User: The target is ATP-dependent dethiobiotin synthetase BioD, from bacteria: MSGFFITGTDTGVGKTFFTKGLASALRQRGMRVGVMKPVETGCGPPEKRHPADALTLATAAGNDFDLACICPYQFEAPLAPEVAAHLEGQKIDSQVIVSAYQTISSQCDITLVEGAGGLMVPISHSYTMADLASDLQAPLLLVIDSKLGAVNHTLLTLETAASHNLEVRGYVLNQVSPEADLASETNAELLSRHTDIPCLGAISWSPVPDHDQTEIINNAIDWNMLLGSERQDLLDRFANRRGHTT

The starting nanobody, numbered sequentially along the chain: EVQLQASGGGFVQPGGSLRLSCAASGYLSDDEPIGWFRQAPGKEREFVSAITGGDDPKTYYADSVKGRFTISRDNSKNTVYLQMNSLRAEDTATYYCAPVDADSAISLESWSDYWGQGTQVTVSS

Here is the predicted structure of the unmutated complex.
């Protein structure tokens, strides 16, 4: 496998926060990291395009690729991808996204692809984020917020992934606000009882500046569980860097 | 779960006007963007108009309806309106409303069980 597809149960679960932190942590460990936000809506008018998520990811990965390759589809309206594309007289071509992924991933140790919204969000007629993840052959990382009801959304998302024969490498519990601490602990316990999909970690809410997010992610993620099944070569490089005299 | 129901269709002569309503049966967040779509017999469903949420909502229109249709919302009534003026024969269709945020499962080609019956607008001379 050459990358991960980051999805969430809903908008606002912290996919960009997680993907940014994961990219930065991998880069800090000496990896060449690719990033993509294939479709971003709400980017403003063509003369003032601002794909905020894609720009955030690009910076975290070291700005090694053109933004047009990281984010091939940028649309003005903050609406569903197919609607936003239609307003600009465009259709999203999945082959453009697949080709951009191949270009980036061929030059990287690992590539992180951030989906828009959840797994069943369509990006063109009859073609969803789930279909894109399948075409990229990228295992899913599921970002889950810590609010009430997140367990039900998570289990439904996992069932959807299973019905599409998508591998879920694991989920991450992300606390998106300070008042969700108690729900986060309960959600972790409930999920562990209802699915065999591993928990890769739990990220607590913090008021600290963005630059500390790399350390938060680096400490929260079970790297052996994330990489050990298919990318032991990357884990071996982690040990050499930490050990320096292995 | 919010259900949206379109109403207000009817028969009208070319150049006439109608106002469609999209009413929510449950709580509709003031931040939820809502869109209007239409489908004529033998054609694919097409986007008509959308309105975002919040204190300063933005409006969007397909080119075919710009200047003739106006979308608005009244959050106190959980209702979105489509005022259709200067109607033409090509506006004849069944009109539907649905959420259109980035997480929406809306597809222009796929029929979804989330769509209600819609409301028929017929423009004929």
């Amino acid at each position: 496998m050459s990358g991960f597809f980051i999805t969430g149960t809903d908008t606002g679960v912290g996919k960009t926060f997680f993907t940014k932190g994961l990219a930065s942590a991998l880069r800090q460990r000496g990896m060449r990291v690719g990033v993509m936000k294939p479709v971003e809506t709400g980017c403003g008018p063509p003369e003032k395009r601002h794909p905020a998520d894609a720009l955030t990811l690009a910076t975290a990965a070291g700005n090694d690729f053109d933004l047009a390759c990281i984010c091939p589809y940028q649309f003005e309206a903050p609406l569903a991808p197919e609607v936003a594309a239609h307003l600009e007289g465009q259709k999203i071509d999945s082959q453009v996204i697949v080709s951009a992924y191949q270009t980036i991933s061929s030059q990287c140790d690992i590539t992180l692809v951030e989906g828009a919204g959840g797994l069943m969000v369509p990006i063109s007629h009859s073609y969803t984020m789930a279909d894109l993840a399948s075409d990229l052959q990228a295992p899913l990382l599921l970002v889950i917020d810590s609010k009430l009801g997140a367990v039900n959304h998570t289990l439904l998302t996992l069932e959807t992934a299973a019905s599409h024969n998508l591998e879920v490498r694991g989920y991450v519990l992300n606390q998106v606000s300070p008042e969700a601490d108690l729900a986060s602990e309960t959600n972790a316990e409930l999920l562990s009882r209802h699915t065999d999909i591993p928990c890769l970690g739990a990220i607590s809410w913090s008021p600290v500046p963005d630059h500390d997010q790399t350390e938060i992610i680096n400490n929260a993620i079970d790297w052996n569980m994330l990489l050990g099944s298919e990318r032991q070569d990357l884990l071996d490089r982690f040990a050499n860097r930490r050990g320096h005299t292995t | 779960e919010v259900q949206l129901q379109a109403s207000g269709g009817g028969f009208v002569q070319p150049g006439g006007s109608l106002r469609l309503s999209c009413a929510a049966s449950g709580y509709l967040s003031d931040d939820e963007p809502i869109g209007w779509f239409r489908q004529a017999p033998g054609k694919e469903r097409e986007f008509v108009s959308a309105i975002t949420g919040g204190d300063d909502p933005k409006t969007y229109y397909a080119d075919s309806v710009k200047g003739r249709f106006t979308i608005s919302r009244d959050n106190s009534k959980n209702t979105v309106y489509l005022q259709m003026n200067s109607l033409r024969a090509e506006d004849t269709a069944t009109y539907y409303c649905a959420p259109v945020d980035a997480d929406s499962a809306i597809s222009l080609e796929s029929w979804s069980d989330y769509w209600g019956q819609g409301t028929q607008v017929t423009v004929s001379s």

Reply: Every structure and binding outcome here is a computed prediction, not a measurement.

User: Is the nanobody predicted to bind better with A102K+S112Y?

Reply: Yes, better. In the binder's CDR3 loop, Ala102 only grazes the target, whereas the longer Lys102 hydrogen-bonds to the backbone of target Thr41 and rests against Pro78. Position 112 makes no lasting contact either way, so lysine is the likelier contributor, though it isn't tested alone. This becomes the parent sequence.

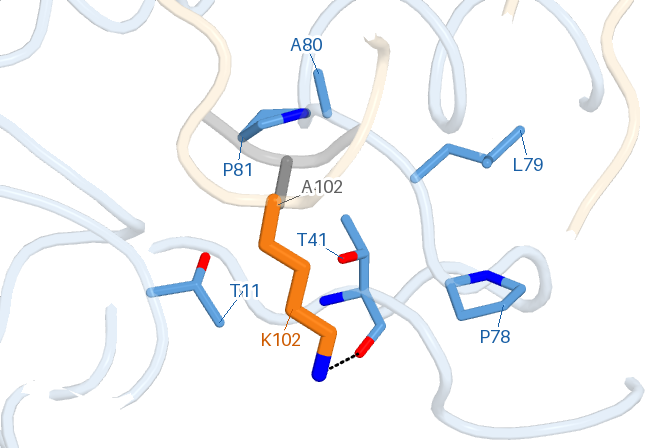
A102K near Thr41 and Pro78, with the old side chain gray, the new one orange and target residues blue. Throughout, dashed lines are the polar contacts of just the one model drawn; the text goes by what most predictions agree on, which may be fewer bonds.

User: True or false: compared with the parent sequence, K102I+A105Y changes predicted binding very little.

Reply: False; it deteriorates sharply, and no reliable pose emerges. Isoleucine cannot supply lysine's hydrogen bond to target Thr41, and tyrosine adds a large ring where CDR3's Ala105 just brushes target Met120. Either could be responsible.

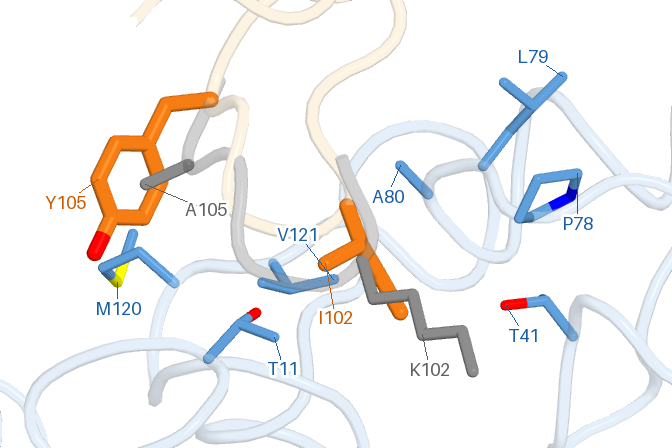
K102I+A105Y with target Thr41, Pro78 and Met120.

User: Does modelled binding survive V100W+S104F intact?

Reply: No, it weakens greatly, leaving the binder's placement uncertain. In the parent sequence, Val100 shares a backbone hydrogen bond with target Ala80, and Ser104 skims target Val121 and Pro122. Two bulky aromatics may simply not fit this stretch of CDR3.

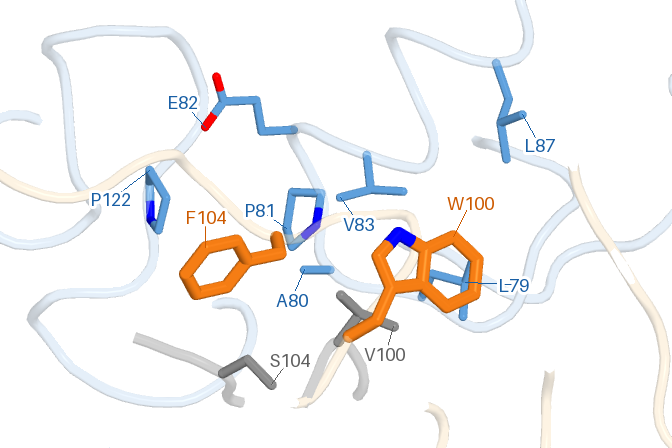
V100W+S104F overlaid on the parent's pose, near target Ala80 and Pro122.

User: Would V100T+D101P hurt how the binder sticks?

Reply: Yes, it's predicted to hurt. Thr100 keeps the backbone bond to target Ala80, Pro101 adds another where Asp101 hardly touched, and the binder's Lys102 gains packing on target Leu79. These contacts don't explain the decline, so added bonds alone are a poor guide.

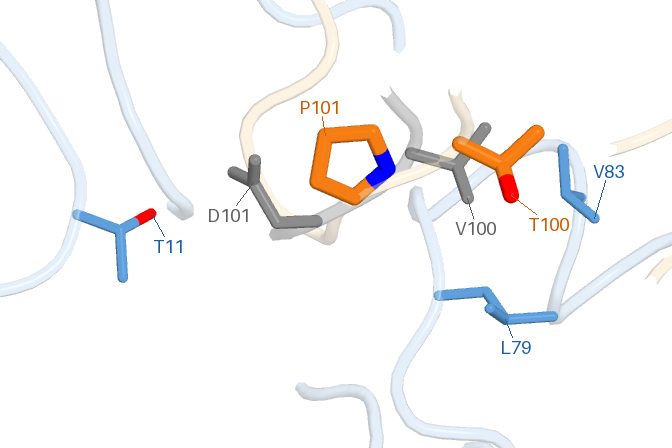
V100T+D101P with target Thr11, Leu79 and Val83.

User: Does K102H+D103E improve predicted binding?

Reply: No, it is far worse, with no dependable docking. The parent's Asp103 lies against target Asp10 and Thr11, hydrogen-bonding to Thr11's side chain and backbone. Glutamate keeps the charge but is longer, while histidine lacks Lys102's flexible reach toward target Thr41. Geometry may matter at either position.

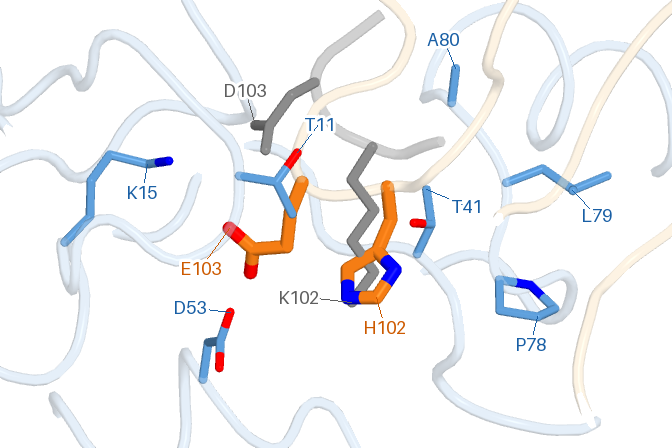
K102H+D103E with target Thr11, Thr41 and Pro78.

User: True or false: D103K+L108N makes little difference.

Reply: False; predicted binding falls steeply, and the model cannot settle on a complex. Lysine reverses Asp103's charge and cannot accept hydrogen bonds as its carboxylate does beside target Thr11. Leu108 only grazes target His125, so I suspect position 103 more, without proof.

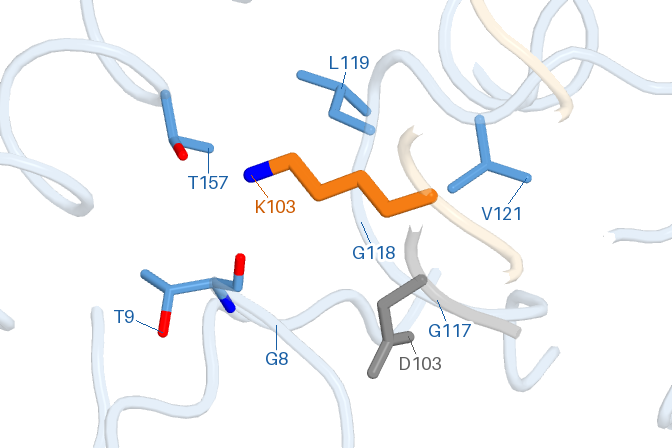
D103K overlaid on the parent's pose, near target Gly117, Gly118 and Val121.

User: Does binding hold up under P33L+V100I+D103F?

Reply: No, it is predicted to weaken drastically, with no trustworthy pose. CDR1 loses the rigid Pro33 that sits on target Leu79, position 100 grows beside target Ala80, and a nonpolar ring replaces Asp103's hydrogen-bonding group. The blame can't be divided among them.

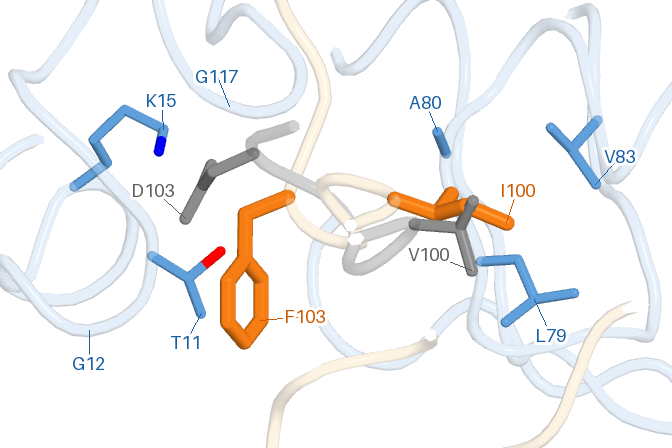
V100I and D103F overlaid on the parent's pose, near target Thr11, Leu79 and Ala80.

User: Would P33V+K102Y hurt?

Reply: Yes, badly, in the prediction, which yields no convincing arrangement. The parent's Pro33 and Lys102 meet adjacent target residues, Leu79 and Pro78. Valine lacks proline's backbone constraint and tyrosine is broader and stiffer than lysine, so the fit around that target loop may suffer.

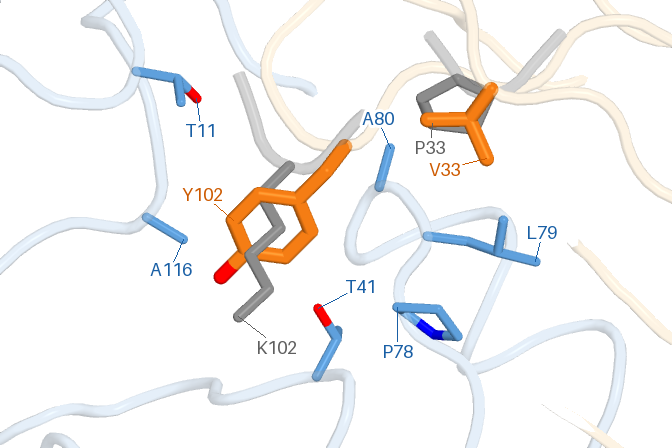
P33V+K102Y with target Thr41, Pro78 and Leu79.

User: Is binding expected to be better with S104P+L108I?

Reply: No, worse, and the binder shifts. Pro104 packs against target Gly117 and Val121, more closely than serine, while Ile108 drifts off target His125. The binder's Arg45 gains a salt bridge to target Glu82, and Val100 meets target Val83. However, Asp103 loses its hydrogen bonds to target Thr11 and its contact with Asp10, which may outweigh those gains.

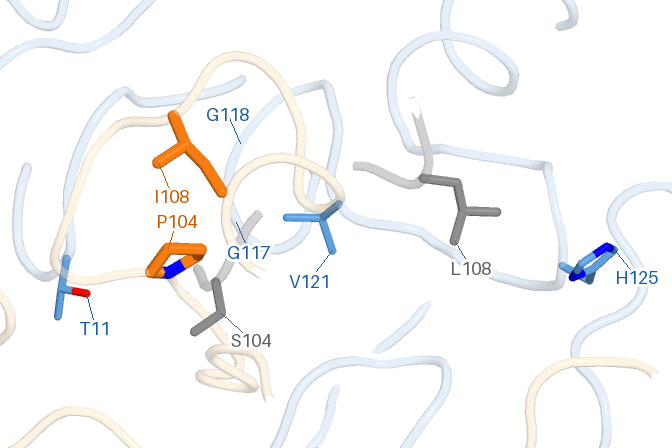
S104P+L108I with target Gly117, Val121 and His125.

User: True or false: A50S+V100N+I106Q leaves predicted binding much the same.

Reply: False; it deteriorates severely, and no pose is credible. CDR2's Ala50 lightly touches target Leu79, Val100 bonds to target Ala80, and Ile106 brushes target Pro122. All three replacements put polar groups near nonpolar surface, where shedding water may cost more than it returns.

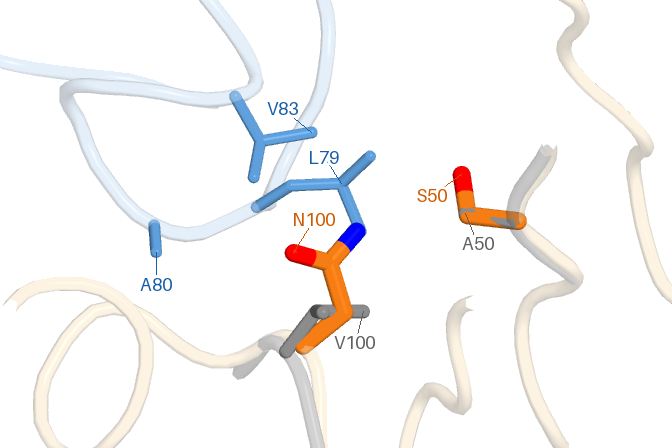
A50S and V100N overlaid on the parent's pose, near target Leu79, Ala80 and Val83.

User: Does binding come through D101L+A105T intact?

Reply: No, it is predicted to be much weaker, with the docking unresolved. Asp101 only skims target Leu79 and Ala80, and Ala105 target Met120, so the old contacts explain little. The branched replacements may crowd or reshape CDR3.

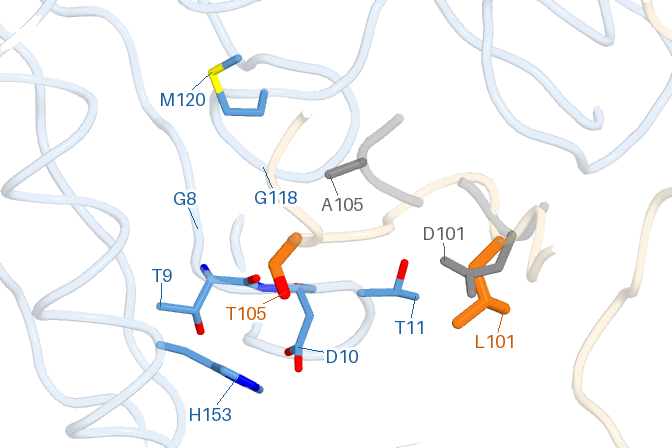
D101L+A105T overlaid on the parent's pose, near target Thr11 and Met120.

User: Would D101G+I106V harm binding?

Reply: No, it should help, actually. Gly101 gains a backbone hydrogen bond to target Ala80, while Val106, like isoleucine, makes only light contact. The binder's Ser107 now hydrogen-bonds to target Glu82 and Leu108 leans on target His86, although Glu109 comes close to the like-charged Glu82. Proline at 101 also bonded to Ala80, in a poorer design, so glycine's flexibility may matter too. Both replacements join the parent sequence.

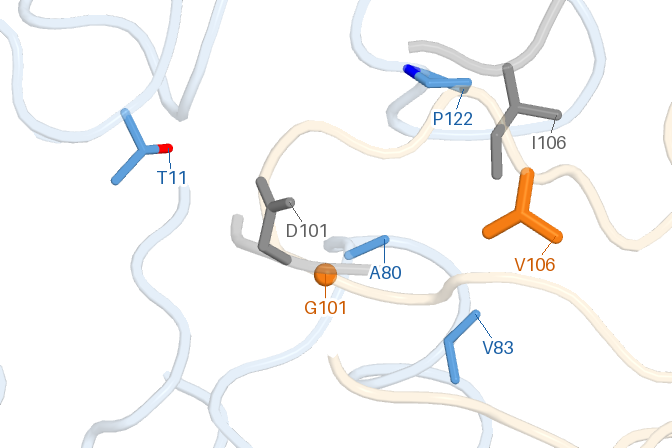
D101G+I106V with target Ala80, Val83 and Pro122.

User: Does the model favor E109S+W111I?

Reply: Yes, predicted binding is better. Neutral Ser109 keeps glutamate's packing on target His125, adds a hydrogen bond to it, and removes the negative charge beside target Glu82. That plausibly explains the gain, as position 111 has no persistent contact before or after. Both carry forward.

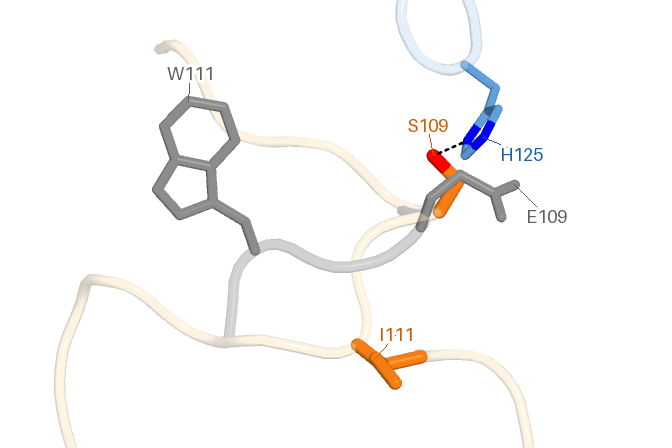
E109S+W111I with target His125.

User: True or false: G101D+L108I+S109G hardly alters predicted binding.

Reply: False; it deteriorates. Restoring Asp101 forfeits the backbone bond to target Ala80, and Gly109 gives up serine's hydrogen bond and packing with target His125. Ile108 sits on target Glu82 and His86 as leucine does, so the other two replacements look more costly.

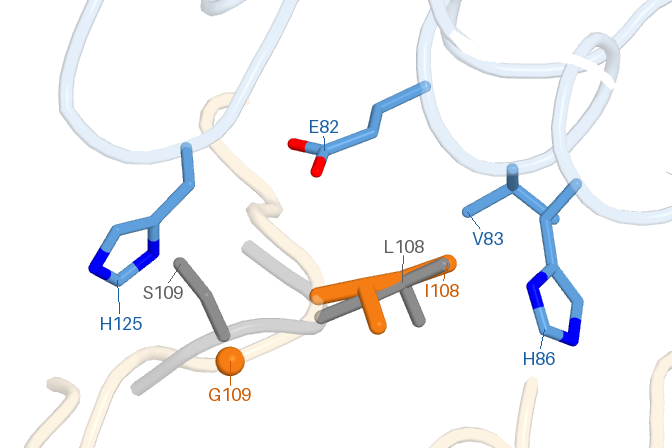
L108I and S109G with target Glu82, His86 and His125.

User: Does binding withstand D30P+S104D+S107G?

Reply: Yes, and it is predicted to improve. CDR1's position 30 stays off the interface, and 104 and 107 touch it only faintly before and after. The visible change is in their CDR3 neighbors. Asp103 trades its backbone bond with target Thr11 for one with Gly117 and leaves the like-charged target Asp10, while Ala105 settles onto target Met120. The loop probably seats better, though no single replacement can be credited. All three enter the parent sequence.

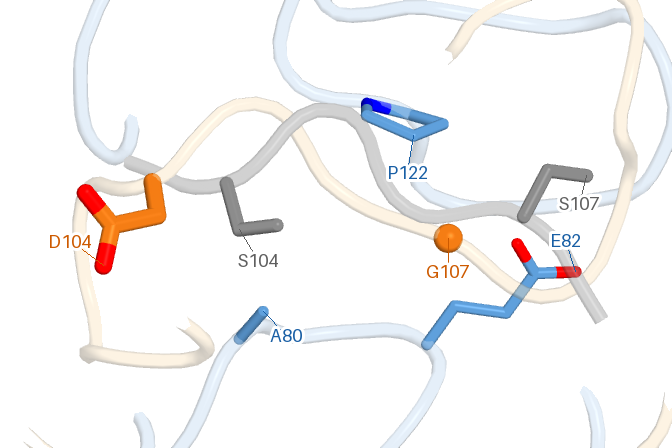
S104D and S107G with target Ala80, Glu82 and Pro122.

User: Would D103G+A105F+S109Y hurt?

Reply: Yes, it's predicted to hurt a great deal, and the pose moves. Gly103 loses aspartate's hydrogen bond to target Gly117. Phe105 lands on target His153, away from alanine's partners Met120 and Val121, and Tyr109 grazes target Leu156 instead of Glu82 and His125. The binder's Lys102 gains target Leu79, but Gly101 and Leu108 lose their backbone bonds to target Ala80 and Glu82. The larger rings may push CDR3 out of place.

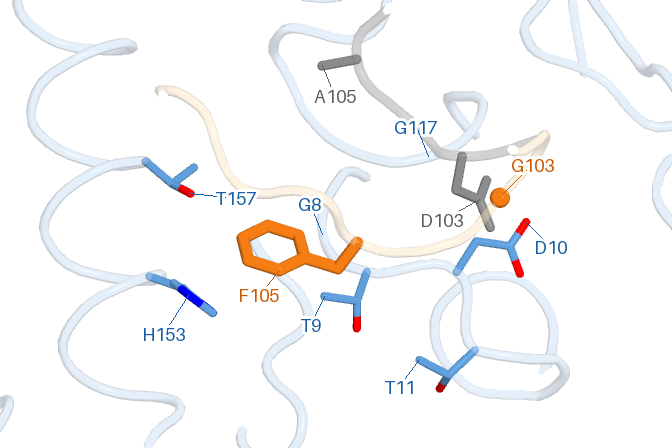
D103G and A105F with target Thr11, Gly117 and His153.

User: Which design comes out best overall?

Reply: The one from round 15, predicted to bind far better than the start, with a confidently modelled interface. It carries D30P+D101G+A102K+S104D+I106V+S107G+E109S+W111I+S112Y.

Its sequence is: EVQLQASGGGFVQPGGSLRLSCAASGYLSPDEPIGWFRQAPGKEREFVSAITGGDDPKTYYADSVKGRFTISRDNSKNTVYLQMNSLRAEDTATYYCAPVGKDDAVGLSSIYDYWGQGTQVTVSS

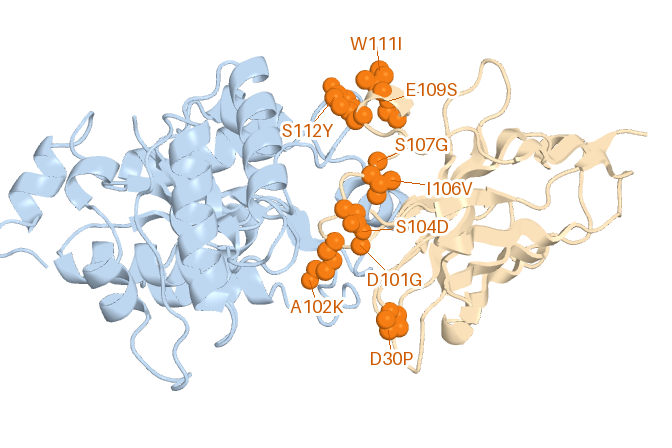
The whole final complex, with the target pale blue, the binder pale orange and side chains that differ from the start as orange spheres.

User: What does this target want from a binder?

Reply: The predictions favor nonpolar and aromatic cover over the target's stretch from Ala77 to Leu87. The binder's Pro33, Ala50 and Tyr60 meet Leu79, Thr52 meets Pro78, and the framework's Phe37 and Phe47 cover Val83. Of these, only 33 and 50 are varied.

In CDR3, they favor Val100 and flexible Gly101 bonding through their backbones to target Ala80, slender Lys102 against Pro78, and a short carboxylate, Asp103, by Thr11 and Gly117. Small Ala105 suits target Met120 and Val121, aliphatic Leu108 suits Glu82 and His86, and 109 does best small, polar and uncharged. Tyr112, initially out of contact, ends up on target Met120 and Thr128.

They disfavor aromatic bulk from binder positions 100 to 105, replacing Pro33, Val100 or Asp103, swapping Lys102 for a branched or ringed residue, and negative charge at 109 beside target Glu82. Since every round combines replacements, these preferences remain inferences.